# A nanobody against a Microvirga PilZ domain-containing protein

## The starting interface

The starting design was a 125-residue nanobody (VHH) modelled against a PilZ domain-containing protein from Microvirga.

Target sequence: MIQGTTERRASRRFPTHLEGRISHADHPFVIDCVVRDLSETGVRIALSEPGEIPLEFDLEIPDQGASATVRLVWTNGTELGGMFV

Starting nanobody: DVQLVESGGGLVQPGGSLRLSCAASGRSISDLVMGWFRQAPGKEREFVVAIIADVIRGDAVSLEGRFTISRDNAKNTVYLQINSLRPEDTAVYYCASNTRLTYLLSLDPEYYDYWGQGTLVTVSS

Computed backbone of the complex, before any changes:
Amino acid sequence: MIQGTTERRASRRFPTHLEGRISHADHPFVIDCVVRDLSETGVRIALSEPGEIPLEFDLEIPDQGASATVRLVWTNGTELGGMFV
Amino acid sequence: DVQLVESGGGLVQPGGSLRLSCAASGRSISDLVMGWFRQAPGKEREFVVAIIADVIRGDAVSLEGRFTISRDNAKNTVYLQINSLRPEDTAVYYCASNTRLTYLLSLDPEYYDYWGQGTLVTVSS
């Protein structure tokens, strides 16, 4: 088939300032954060303070009525990048 | 058992750039948490950045600021690009790793099982 339906949708990153909350069932506390970039596949998040970060966590974005499970990809201690699972 | 070897350090002028390499052997970096620490003279070893290398979204992950971390899975190597170098960046840079056996990523060096011997970055005027 030479002509398929469209190519896969490219993930586009959008700059954002969305207050968020990181939690994990076994983690003792919630981490406040700000979502700085968002795409269909992933997220970049600023953390309110440095700390230990779950390798997989729940992200809530109350103003969007949204939540997702995120797998940690990278961190520098004050920001992280993650992918939606 | 994982072995890590850093390279790419050297003497640079302020405002310059360096790319540090961390070549791993014994285990694929895709099975590891890979991190960079640095230790300036007279200071504690401090966390710079970590990547969880089983995510394949290309060869590079850009960080905000002056640092870019990237990987080359075929060479089993992680890179740290440091731009706009300042005298305060003078330090020995260490590559470190652990297995992903815990559910938390720690910034504390004590939680990293494997370490390279370090590569010295000197920024002078």

Residues are numbered sequentially along each chain, not by an antibody scheme. Every structure and outcome here was a computed view of the interface, not a laboratory result.

The binder's CDR2 lay along a target strand, with Ala50 and Ile52 making backbone hydrogen bonds to the target's Thr75 and Val73. In CDR3, Tyr103 and Leu105 paired likewise with the target's loop residues Leu55 and Ile53. Framework residues covered the target's Trp74 to Gly77, and the binder's Glu64 formed a salt bridge with target Arg44, although it sat near target acids.

Each step made substitutions in the parent sequence, the best binder design up to that point.

## The CDR loops along the target's edge

Step 1 combined p.Val33Ile, p.Leu104Tyr and p.Tyr112Phe. Leu104 had rested on the target's His27, Glu52 and Pro54, while Val33 and Tyr112 had no lasting contact. The variant's predicted hold on the target was stronger, and it became the parent sequence. Ile33 reached the target's Leu55, Tyr104 hydrogen-bonded to target His27 and added packing on Phe29 and Ile53, and Phe112 stayed clear. The binder's Leu105 stopped touching target Leu55 and Thr75. Extra nonpolar contact may have helped, but no single substitution could be credited.

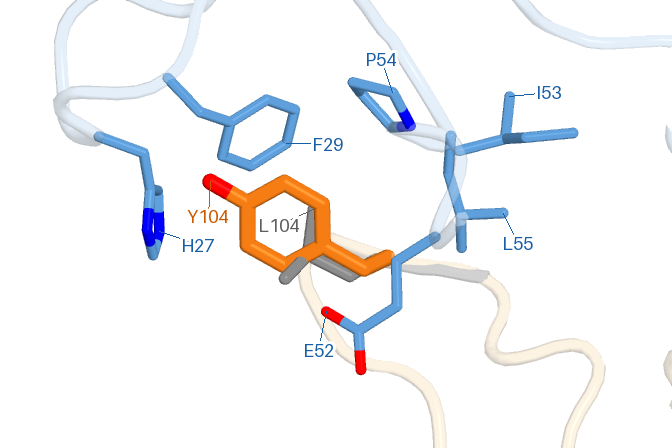
The p.Leu104Tyr site with target His27, Phe29 and Glu52 to Leu55, showing the old side chain in gray, the new in orange and target residues in blue. These views use one predicted model apiece and draw its polar contacts as dashes; a bond that most other predictions lack is treated as absent in the text.

Step 2 made p.Ala53Pro in CDR2, where the alanine had packed against the target's Val73. The mutant was expected to bind about as avidly as the parent sequence, which was kept. Proline made no steady contact, suggesting that this small patch of packing contributed little.

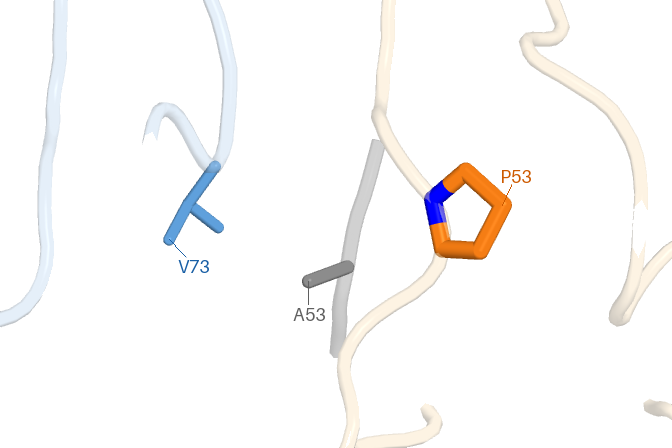
The p.Ala53Pro site with target Val73.

Step 3 made p.Leu105Lys. The leucine had packed on the target's Leu72 and shared a backbone hydrogen bond with its Ile53. The prediction was that this greatly weakened binding. Lysine only grazed target Gly51 to Ile53, the backbone bonds from binder positions 105 and 103 both disappeared, and the binder's Phe47 left target Gly77. A charged group probably suited this nonpolar spot poorly and unsettled the neighbouring backbone.

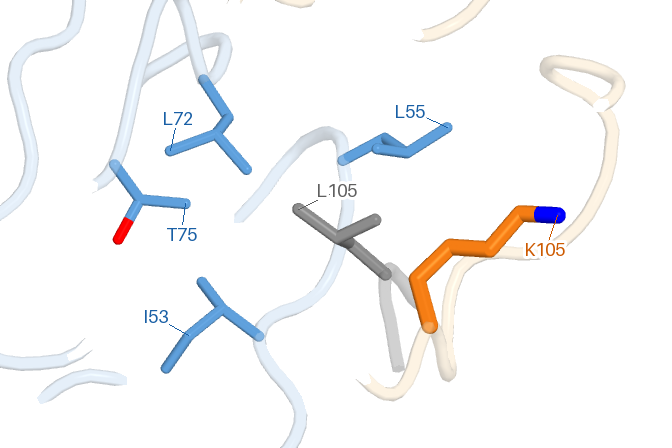
The p.Leu105Lys site with target Ile53, Leu55, Leu72 and Thr75.

Step 4 combined p.Ile52Trp, p.Val55Met and p.Ser106His. Ile52 had packed on the target's Leu72 and Val73 and bonded to the latter's backbone; Val55 and Ser106 had brushed target Val73 and Glu52, respectively. The variant's modelled hold was far weaker, and it could not be placed reliably on the target. Tryptophan may have crowded the strand pairing, although all three side chains had grown.

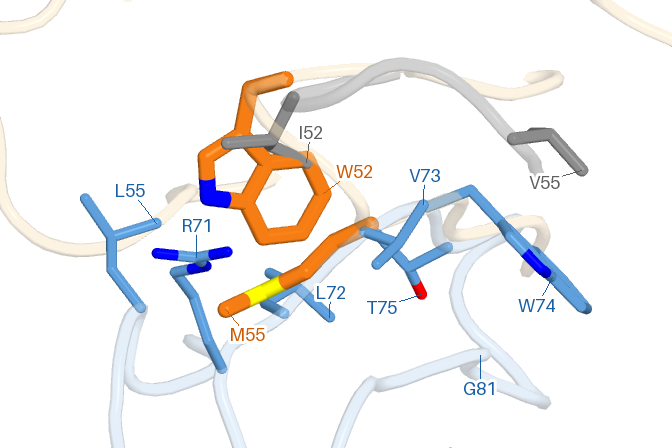
The p.Ile52Trp and p.Val55Met sites laid onto the parent's pose, with target Leu55 and Arg71 to Thr75.

## CDR3 and the target's loops

Step 5 made p.Tyr104Trp. The tyrosine had hydrogen-bonded to the target's His27 and lain across its Phe29 and Glu52 to Pro54. The mutant was predicted to bind much as the parent sequence did and was not adopted. Tryptophan kept most of the packing but lost the hydrogen bond and Phe29, while the binder's Tyr103 picked up target Asp26. The site apparently had room for a larger ring without rewarding it.

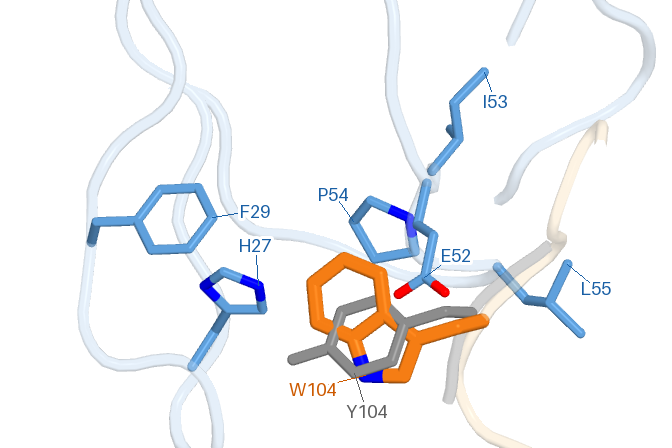
The p.Tyr104Trp site with target His27, Phe29 and Glu52 to Leu55.

Step 6 replaced the same tyrosine through p.Tyr104Asp. The computed effect was a large loss of binding, with no dependable pose. Aspartate was probably too short and polar to cover the target's Phe29 and Pro54, and it would have brought negative charge near target Glu52.

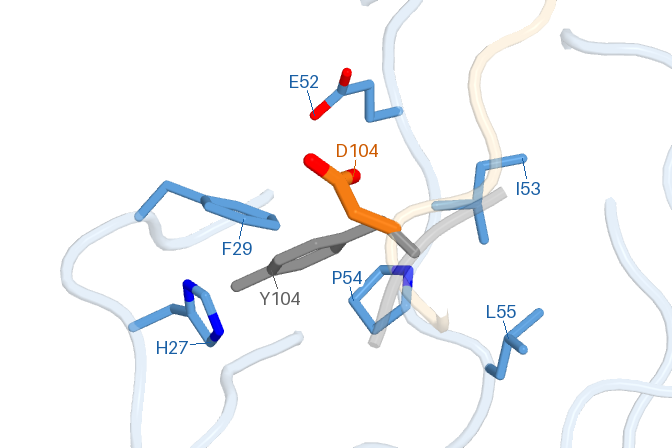
The p.Tyr104Asp site laid onto the parent's pose, with target His27, Phe29 and Glu52 to Leu55.

Step 7 joined p.Tyr104Asp with p.Ile33Phe and p.Leu105Met. Ile33 had touched the target's Leu55, and Leu105 its Ile53 and Leu72. This variant's predicted hold was much weaker, and its placement was uncertain. The aspartate alone had done as much, so little could be learned about the other two substitutions.

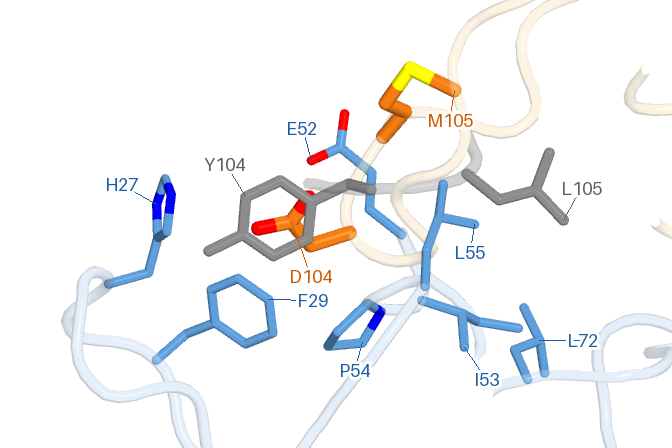
The p.Tyr104Asp and p.Leu105Met sites laid onto the parent's pose, with target Phe29, Glu52 to Leu55 and Leu72.

Step 8 combined p.Ile52Lys, p.Tyr103Met and p.Tyr104Asn. Ile52 had sat on the target strand, Tyr104 on the target loops, and Tyr103 against target His24 and His27, with a backbone bond to Leu55. The mutant was expected to bind far less avidly than the parent sequence. No convincing complex emerged. Putting polar groups at two packing positions was a plausible cause, but the effects could not be separated.

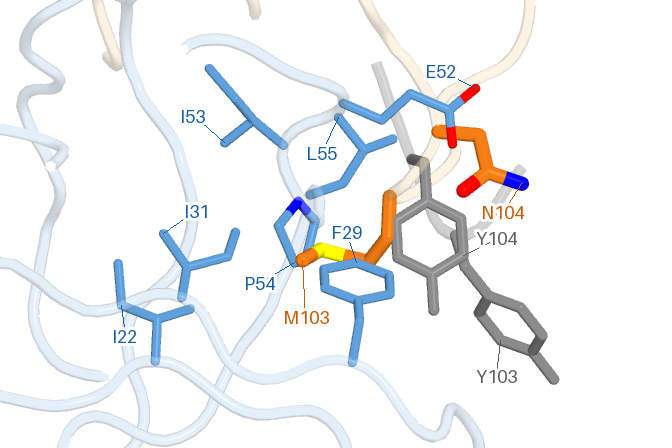
The p.Tyr103Met and p.Tyr104Asn sites laid onto the parent's pose, with target Ile22, Phe29, Ile31 and Glu52 to Leu55.

Step 9 brought together p.Gly58Asn, p.Tyr104Asp and p.Leu107Thr. Beside the well-packed Tyr104, Leu107 had only skimmed the target's Gly51 and Gly77, and Gly58 had no regular partner. Predicted binding fell sharply, leaving no trustworthy pose. Aspartate at 104 was again a sufficient explanation, and its companions did not rescue it.

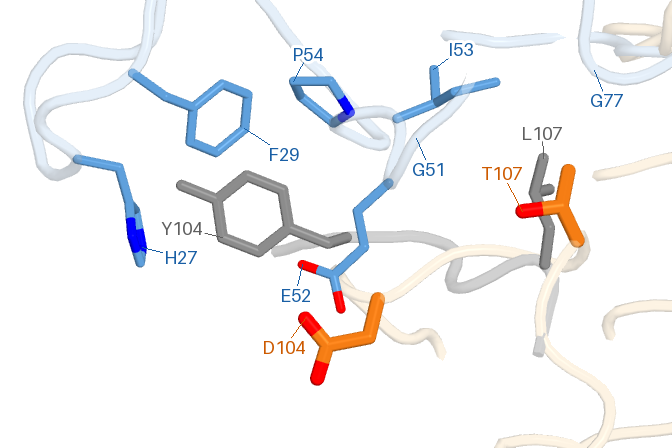
The p.Tyr104Asp and p.Leu107Thr sites laid onto the parent's pose, with target Phe29, Gly51 to Pro54 and Gly77.

Step 10 made p.Ser106Asn, at a serine in slight contact with the target's Glu52. The variant's modelled hold was essentially unchanged, so the parent sequence stood. Asparagine packed on Glu52 and hydrogen-bonded to it, but such a bond may merely have replaced one to water.

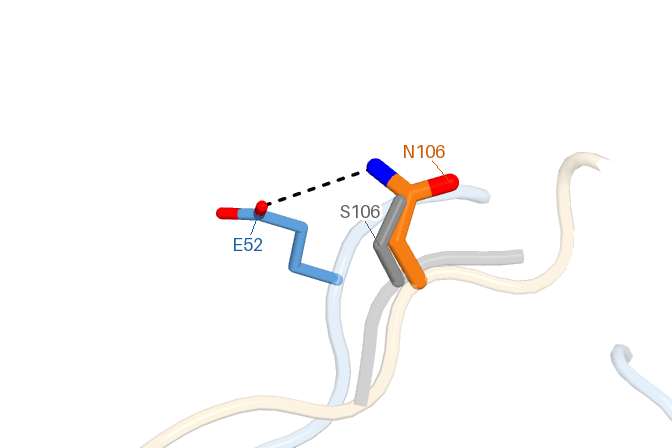
The p.Ser106Asn site with target Glu52.

## CDR2 and its neighbours

Step 11 made p.Arg57Phe in CDR2, where the arginine had only fleeting contact with the target's Arg8. The mutant was predicted to bind far less avidly than the parent sequence and had no reliable pose. So slight a contact did not explain the size of the loss.

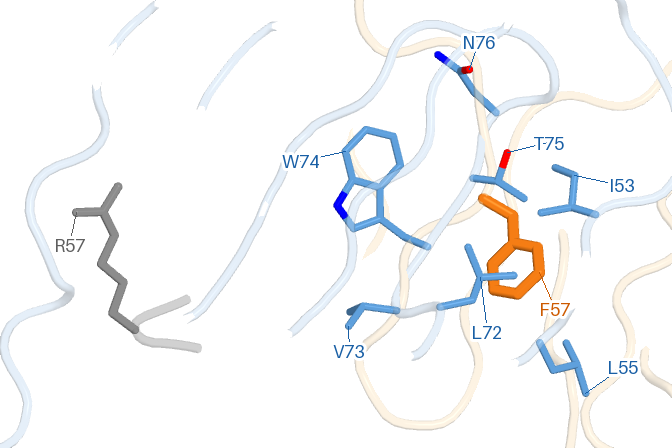
The p.Arg57Phe site laid onto the parent's pose, with target Ile53, Leu55 and Leu72 to Asn76.

Step 12 put p.Arg57Trp at the same lightly engaged position. The prediction was that it weakened binding severely, and the binder's position was left undefined. Bulk could have been responsible, but so could the loss of arginine's charge or hydrogen bonding.

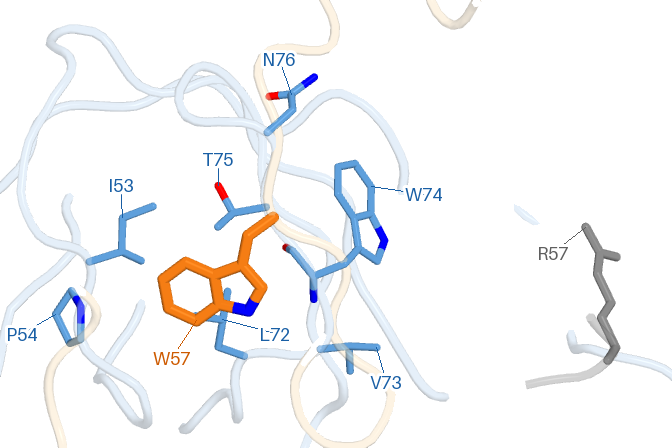
The p.Arg57Trp site laid onto the parent's pose, with target Ile53, Pro54 and Leu72 to Asn76.

Step 13 combined p.Arg57Leu, p.Thr102Val and p.Leu105His. Arg57 and Thr102 had grazed the target's Arg8 and Leu55, respectively, while Leu105 had engaged its Ile53 and Leu72. The variant's computed hold was far weaker, with no credible placement. Positions 57 and 105 had each proved sensitive alone, so either might have been responsible.

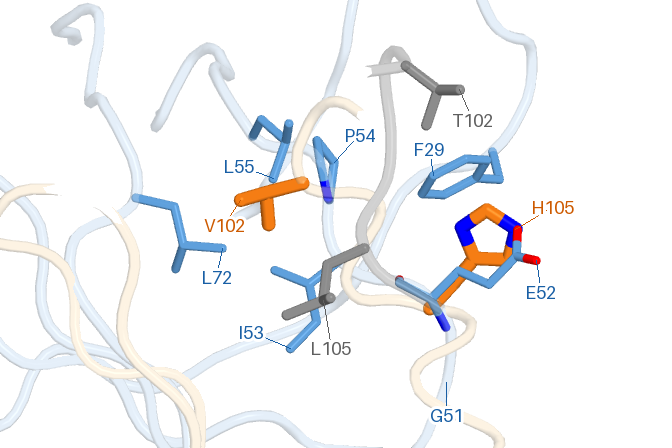
The p.Leu105His and p.Thr102Val sites laid onto the parent's pose, with target Phe29, Gly51 to Leu55 and Leu72.

Step 14 made p.Arg57Ile, again replacing the arginine near the target's Arg8. This mutant was expected to bind much less avidly than the parent sequence, and it could not be docked with confidence. Isoleucine is smaller and has no ring, which argued against bulk alone. Arginine may instead have supported the shape of CDR2 or favored a water-exposed position.

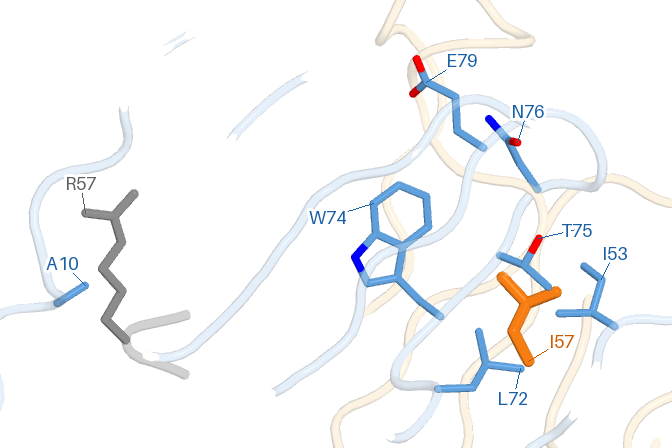
The p.Arg57Ile site laid onto the parent's pose, with target Ile53, Leu72, Trp74 to Asn76 and Glu79.

Step 15 combined p.Ile33Glu, p.Ala53Gly and p.Thr102Asn. Ile33 and, more lightly, Thr102 had touched the target's Leu55, and Ala53 its Val73. The modelled result was a steep drop in binding, without a settled pose. Charge beside Leu55 or a more flexible CDR2 could have contributed, but neither was isolated.

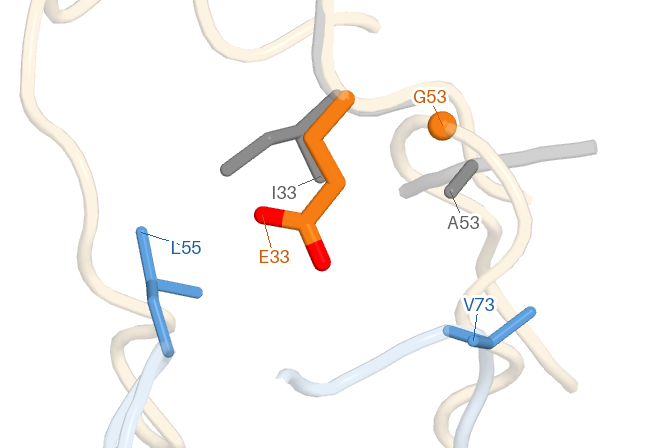
The p.Ala53Gly and p.Ile33Glu sites laid onto the parent's pose, with target Leu55 and Val73.

## Around the target's Leu55, Trp74 and Phe29

Step 16 made p.Leu101Ala in CDR3, at a leucine with no steady target contact. The variant's predicted hold was stronger, and it became the parent sequence. Alanine only brushed the target's Leu55, too little to explain the gain. The smaller side chain may have let CDR3 settle more comfortably.

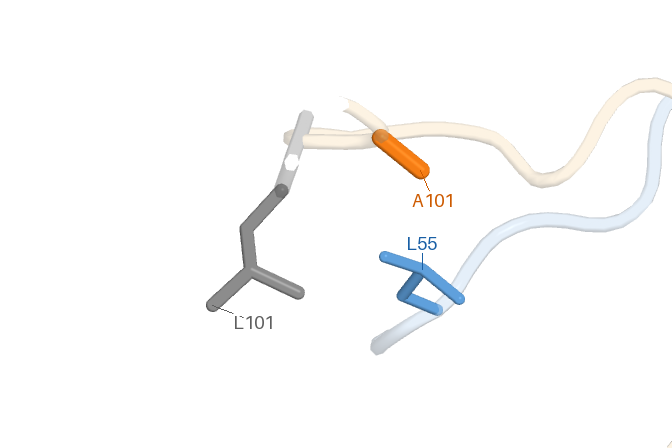
The p.Leu101Ala site with target Leu55.

Step 17 made p.Asp59Tyr in CDR2, where the aspartate had no consistent target partner. The mutant was expected to bind less avidly than the parent sequence and was set aside. Tyrosine packed on the target's Trp74 and hydrogen-bonded to it, but the binder's Ile33 lost target Leu55. The new contact may have shifted the binder, or the acid may have been useful near the target's arginines.

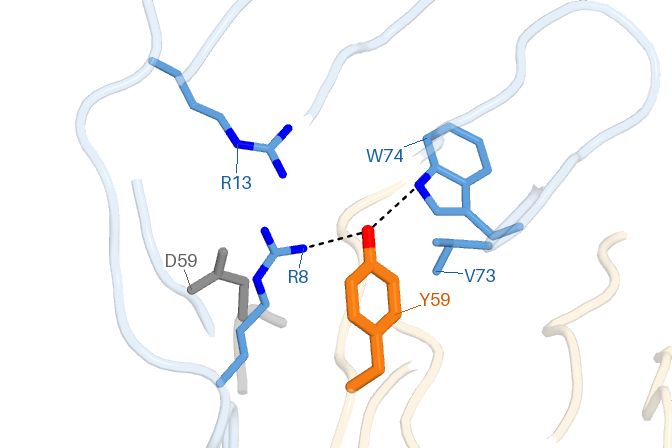
The p.Asp59Tyr site, with the parent laid onto the new pose and target Arg8, Arg13, Val73 and Trp74.

Step 18 made p.Tyr104Leu, restoring the starting residue. By then the tyrosine packed on the target's Phe29, Glu52 and Pro54 without its earlier bond to His27. The prediction was that this strengthened binding, and the variant became the parent sequence. Leucine kept the same partners, and the binder's Tyr103 gained packing on target Phe29. A compact nonpolar group probably covered the patch while leaving its neighbour room. Tyrosine may therefore not have driven the gain in step 1, although the background had since changed.

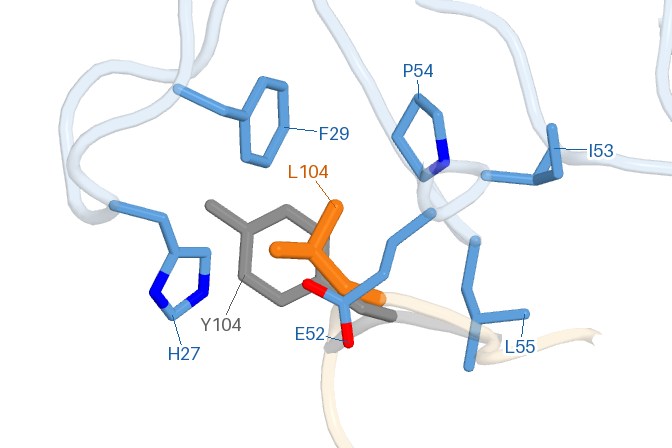
The p.Tyr104Leu site with target His27, Phe29 and Glu52 to Leu55.

Step 19 made p.Arg57Tyr, at an arginine that now had no steady target contact. The variant's modelled hold was far weaker, and no firm pose was found. A ring with a hydroxyl did not stand in for arginine either, and the contacts again offered no explanation.

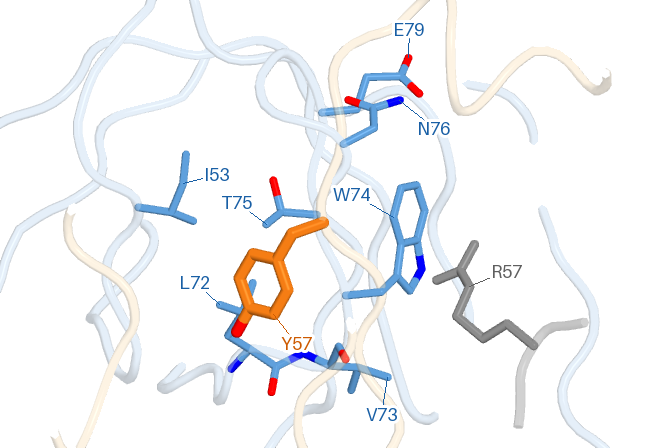
The p.Arg57Tyr site laid onto the parent's pose, with target Ile53, Leu72 to Asn76 and Glu79.

## The resulting complex

The best design came from step 18 and differed from the start by p.Val33Ile, p.Leu101Ala and p.Tyr112Phe. It was predicted to bind far better than the starting design, with a confidently modelled interface.

Final nanobody: DVQLVESGGGLVQPGGSLRLSCAASGRSISDLIMGWFRQAPGKEREFVVAIIADVIRGDAVSLEGRFTISRDNAKNTVYLQINSLRPEDTAVYYCASNTRATYLLSLDPEYFDYWGQGTLVTVSS

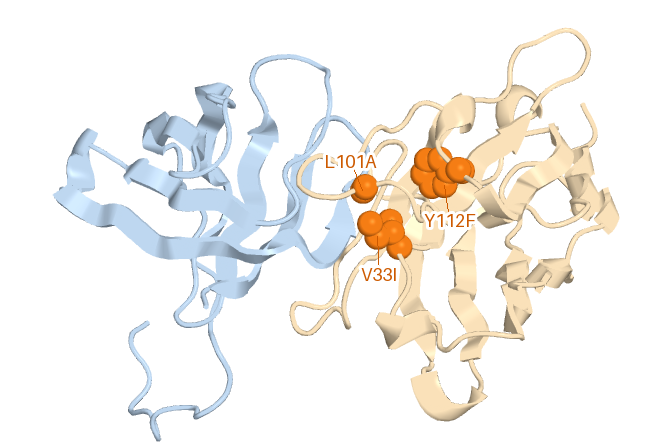
The whole final complex, with the target in pale blue, the binder in pale orange and side chains that differ from the start as orange spheres.

## What the target wants

The predictions favored a binder that paired its backbone with two stretches of the target. Binder Ala50, Ile52 and Ala53 met the target strand at Thr75 and Val73, while binder Tyr103 and Leu105 met the target loop at Leu55 and Ile53. Framework residues Phe47, Val49, Ala60 and Val61 flanked this pairing along target Trp74 to Asn76.

Nonpolar side chains surrounded those bonds. Binder Ile52 covered target Leu72 and Val73, Ile33 covered target Leu55, and Tyr103 lay on target His27 and Phe29. Position 104 needed a sizeable hydrophobic group over target Phe29 and Pro54, with leucine preferred in the final background and aromatic rings tolerated. Leucine suited 105, and alanine was favored over leucine at 101.

The models also favored keeping the binder's Asp59, which ended in a salt bridge with target Arg13, and Arg57, whose importance the contacts never explained. They disfavored aspartate at 104, lysine at 105 and every hydrophobic or aromatic replacement tried at 57. An added hydrogen bond at the margin, as at 106 or 59, brought no predicted gain.